# Shaping a minibinder against a Gilvimarinus antirestriction protein

This site on the antirestriction protein from Gilvimarinus mixes leucines and aromatic rings with charged side chains and loops whose backbone is open to hydrogen bonding. A binder has to cover the greasy parts without stranding polar groups away from water or a partner.

Target sequence: MQSNAAEVQPVTAEAVPTEERVDTLPSFFPSCYLEFELMVFDVARTISKTYQGVSGYWQFYRLSNGGFYMAPHCDGEFEVTIPFGNGFRGSLSADAFGVAVTLYAYCFIAEKFQDADLADHYARLYDYMSDHKEAGSIWQAID

Starting minibinder, 65 residues: MDLEKKIKYSDAEKDFLEENNISLQMMIDFAKYDFGYPEELEELSDEELQEYMDEALDIVIEFFQ

At the outset, binder helix 3 lays M26, F30 and Y33 across a surface that includes target L34, L38, F41 and W58, while binder D29 pairs with target R45. Helix 4 gathers V60, F63 and F64 around target L34.

All structures and effects on binding here are computed, not measured. Each design is compared with the parent, the best so far, and its swaps carry forward only if it replaces that parent.

## Helix 3 and the adjoining loop

The first design, Y33E+D34R, reduces predicted binding. In the parent, binder Y33 rests against target F41, Y51 and W58, and binder D34 makes a backbone hydrogen bond with target R21. The variant cannot be placed reliably. A carboxylate probably suits that aromatic pocket poorly, though the arginine may share the blame.

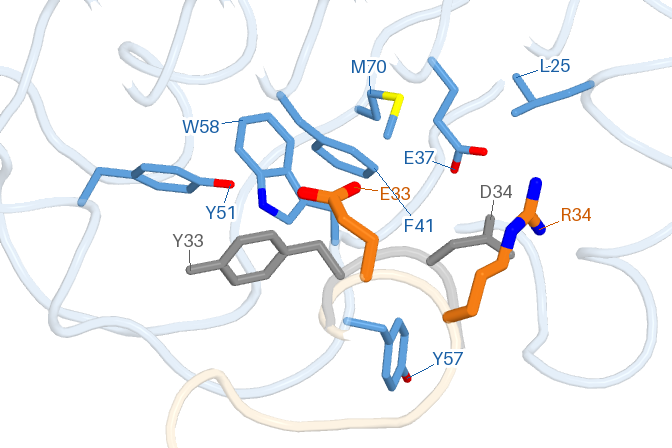
Y33E+D34R overlaid on the parent's pose, with old side chains gray, new ones orange and target residues, including E37, F41, Y51 and W58, blue. Each close-up shows one of several predicted models, with close polar atoms joined by dashes; the text follows the consensus of the predictions, so the two can differ.

With G36Y+F64L, predicted binding is reduced. Binder G36 had grazed target G56 and Y57, and binder F64 had covered target L34 and E35. No trustworthy pose emerges, so it is only a guess that the loop needs glycine's flexibility.

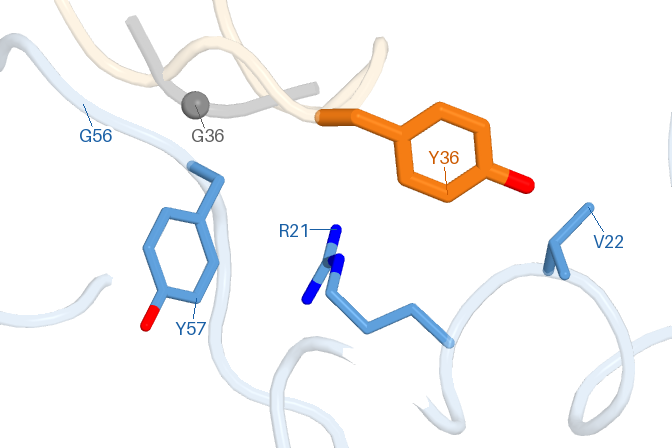
G36Y overlaid on the parent's pose, near target R21, V22, G56 and Y57.

Y37P+L41F improves predicted binding and becomes the parent. The proline skims target G56 as the tyrosine did, and binder F41 just reaches target S55, where leucine had no lasting contact. Such light touches hardly explain the gain; the pair may instead steady the binder's loop.

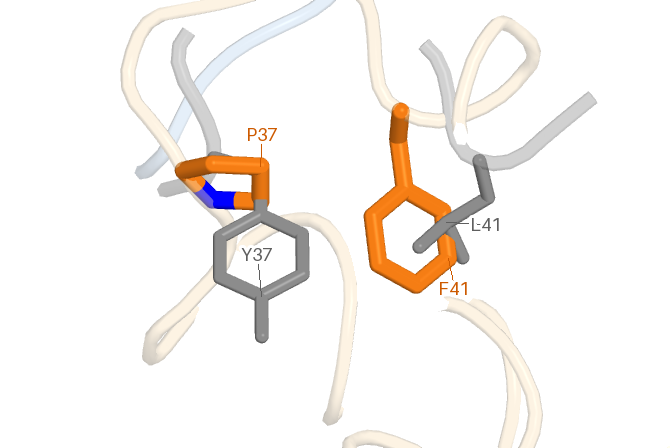
Y37P+L41F, with no target residue close enough to be drawn.

For D34L+F64N, predicted binding is greatly reduced, and the model finds no convincing pose. Leucine replaces a binder aspartate lying by target R21 and E37, while asparagine replaces the ring against target L34. Either mismatch could be costly: grease among charges, or an amide against grease.

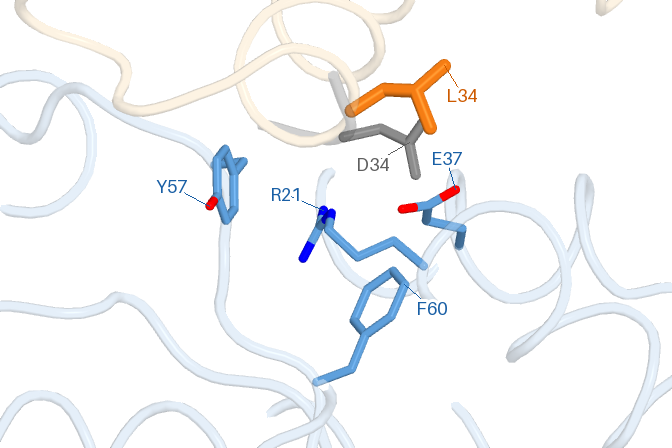
D34L overlaid on the parent's pose, among target R21, E37, Y57 and F60.

E40A+F41L reduces predicted binding. Alanine gives up binder E40's hydrogen bond to target S55, and the restored leucine loses touch with the same serine. Binder D34 gains a salt bridge to target R21, apparently too little to compensate.

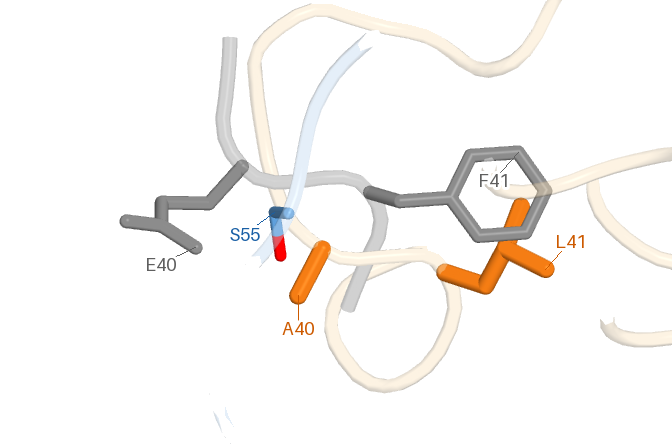
E40A+F41L beside target S55.

## The patch around target L34

F63Y greatly improves predicted binding and is carried forward. The ring still lies against target Y33, L34 and E35, but the residue now hydrogen bonds to target E35 and the backbone of target S31. The bridge from binder D34 to target R21 also appears. Tyrosine seems to suit this polar rim because it keeps the hydrophobic cover while its hydroxyl finds partners.

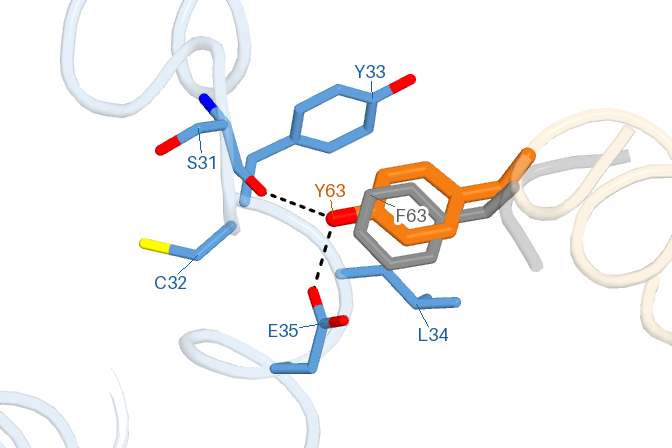
F63Y against target S31, C32, Y33, L34 and E35.

The same swap on helix 3, F30Y, leaves predicted binding essentially unchanged, so the parent stays. Either ring covers target L34, E37 and L38, and this hydroxyl picks up no hydrogen bond to the target. A new backbone bond between binder P38 and target G56 brings no evident benefit.

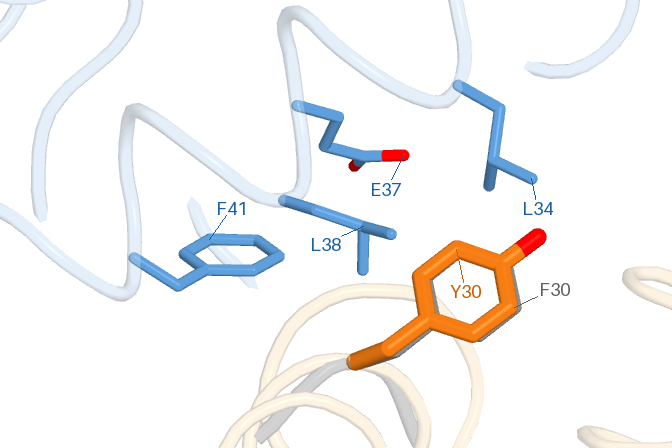
F30Y beside target L34, E37, L38 and F41.

With E39F+Y63P, predicted binding is sharply reduced. Binder position 39 only brushes target S55 either way. Proline at 63 keeps contact with target Y33 alone, forfeiting both hydrogen bonds, and binder F30 comes off target L34. The proline, which also tends to disrupt helices, is the likelier culprit.

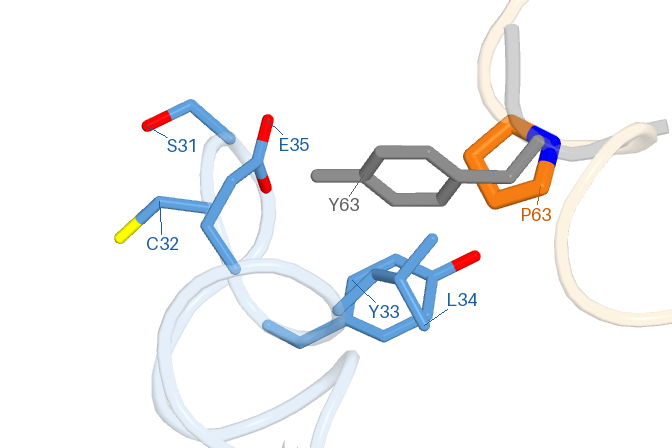
Y63P beside target S31, C32, Y33, L34 and E35.

F64P greatly reduces predicted binding. Packing on target L34 gives way to a backbone hydrogen bond with target Y33. Although binder D34 now meets target F41, binder F30 leaves target L34 and L38, and binder Y63 loses its bond to target S31. Such scattered changes suggest that distorting helix 4 shifts the whole interface.

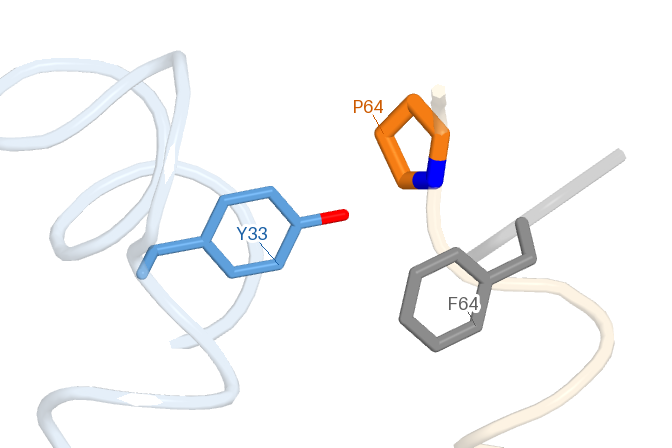
F64P near target Y33, with the old binder overlaid on the new pose.

## Helix 3 and the target's S55 loop

Predicted binding is about unchanged by K32I+E40A, and neither swap is kept. Binder position 32 stays at the fringe of the target loop as lysine or isoleucine, while alanine drops the hydrogen bond to target S55. That bond looks dispensable, unless the isoleucine offsets its loss.

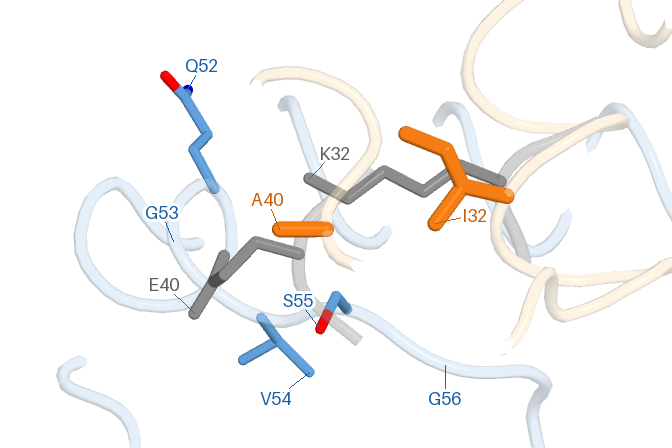
K32I+E40A along target Q52, G53, V54, S55 and G56.

Y33F+F41V gives reduced predicted binding. Binder F33 retains the aromatic contacts and the backbone bond to target W58, and adds packing on target V54 and S55. The valine falls short of target S55, and binder D34 loses its backbone bond with target R21 while gaining contact with target F41. Either the missing hydroxyl or the smaller loop residue could be responsible.

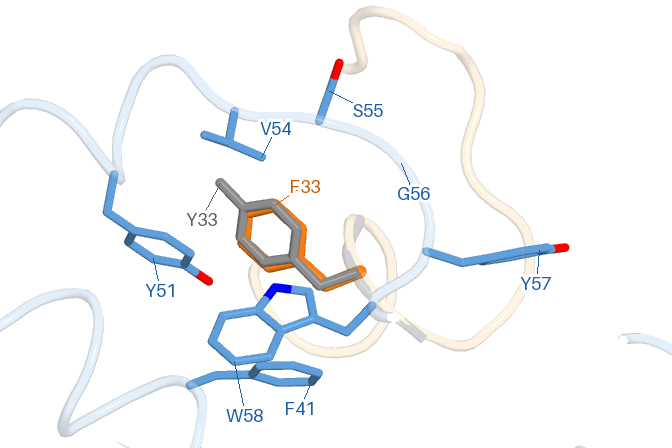
Y33F among target F41, Y51, V54, S55 and W58.

F30Y+E40A improves predicted binding, making this the new parent. Binder Y30 covers the same target L34, E37 and L38, and binder A40 merely grazes target S55 where glutamate had bonded. The contacts offer no explanation. Since F30Y alone was neutral and neither earlier design with E40A gained, the benefit may depend on the combination.

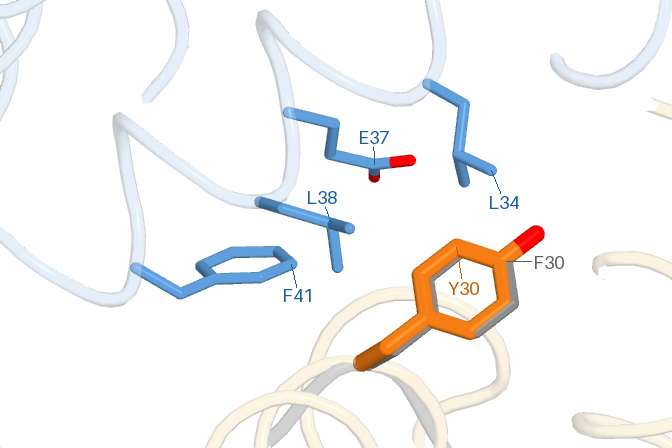
F30Y with target L34, E37, L38 and F41.

With I22G+Y30K, predicted binding is greatly reduced, leaving no dependable pose. Binder I22 and Y30 both leaned on target L38, and the ring also covered target L34. Glycine has no side chain and lysine is a narrow, charged substitute for a ring, so the pair probably uncovers these leucines.

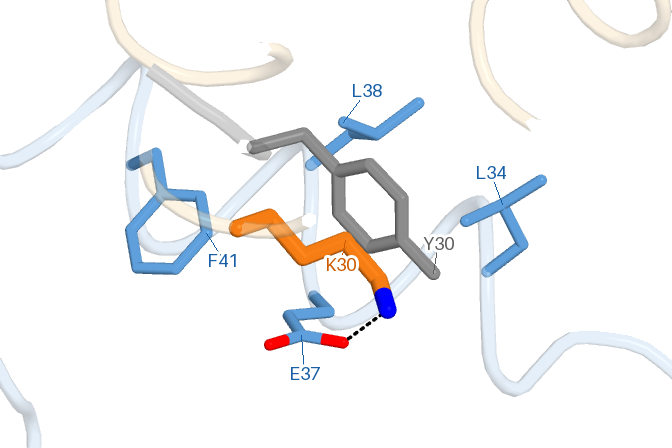
Y30K near target L34, E37, L38 and F41.

D34E+P38L reduces predicted binding. The longer acid still sits near the like charge of target E37 but lacks the backbone bond with target R21. Binder Y33 loses its backbone bond to target W58. New contacts form, from binder L38 to target G56 and Y57, binder M26 to target D42 and binder Y33 to target Y51, yet they seem a poor exchange for those two bonds.

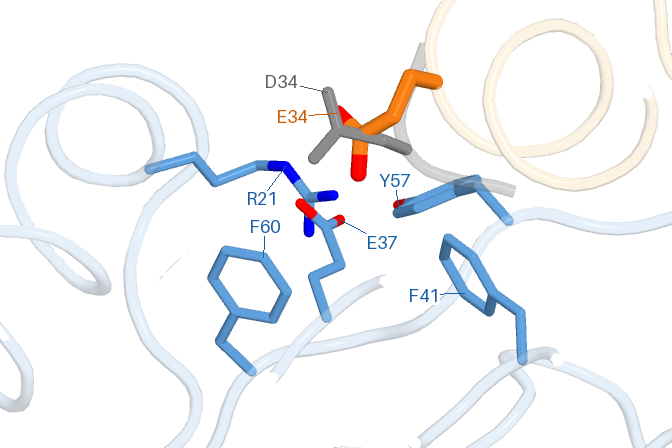
D34E among target R21, E37, F41, Y57 and F60.

## The binder's loop and the end of helix 4

After G36W, predicted binding is reduced. Glycine lightly touched target G56 and Y57, whereas tryptophan makes no persistent target contact. Together with the earlier design carrying tyrosine here, this suggests that the turn accommodates glycine better than a bulky ring.

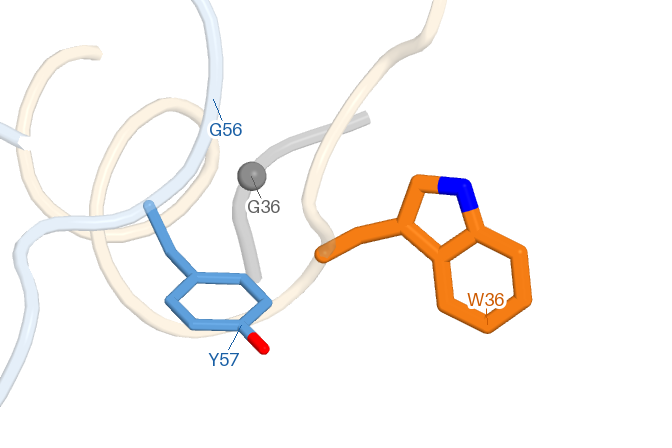
G36W near target G56 and Y57.

E39H+F64L leaves predicted binding effectively unchanged, and the parent stands. Histidine skims target S55 and G56, and leucine trades packing on target L34 for a glancing touch on target E35. Binder K32 gains a hydrogen bond to the backbone of target V54. The ring at binder 64 thus appears replaceable here, though other changes may mask a cost.

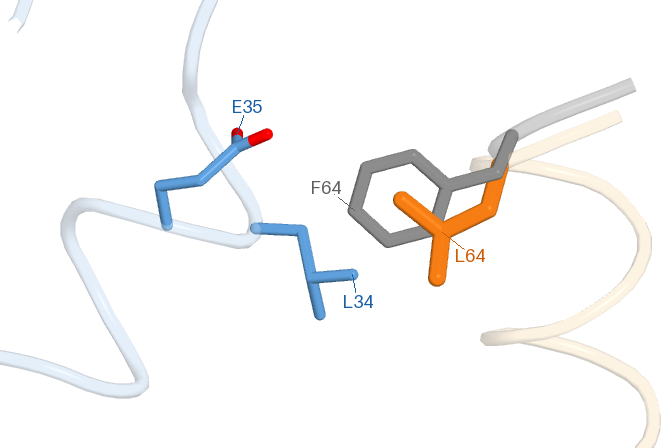
F64L beside target L34 and E35.

## The whole interface

The best design carries F30Y+Y37P+E40A+L41F+F63Y. Its predicted binding is greatly improved over the start, and its interface is modelled with confidence.

Final sequence: MDLEKKIKYSDAEKDFLEENNISLQMMIDYAKYDFGPPEAFEELSDEELQEYMDEALDIVIEYFQ

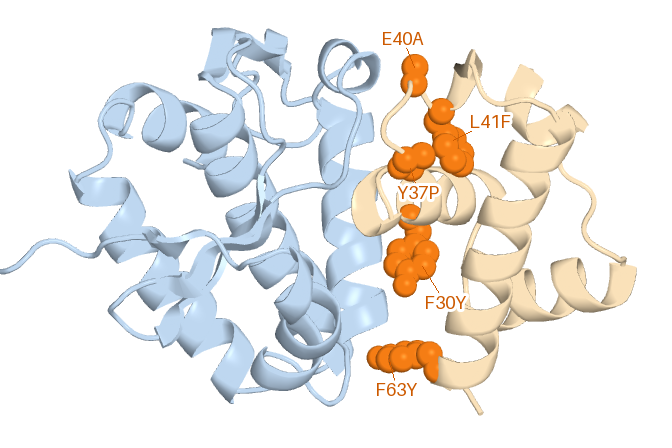
The final complex, with the target pale blue, the binder pale orange and side chains that differ from the start as orange spheres.

The predictions favor hydrophobic cover over target L34 and L38, supplied by binder I22, M26, V60, F64 and an aromatic ring at 30. The clearest preference is tyrosine at binder 63, which combines packing with hydrogen bonds to target S31 and E35. Binder Y33 occupies the aromatic pocket of target F41, Y51 and W58, and every design replacing it or binder D34 fares worse, though always with a second swap. Binder D29 pairs with target R45, a contact no swap tests.

In the binder's loop, the predictions favor G36, P37 with F41, and A40 alongside Y30, despite little direct contact. They argue against proline at binder 63 or 64, bulky rings at 36 and, less certainly, charges in place of the rings at 30 and 33.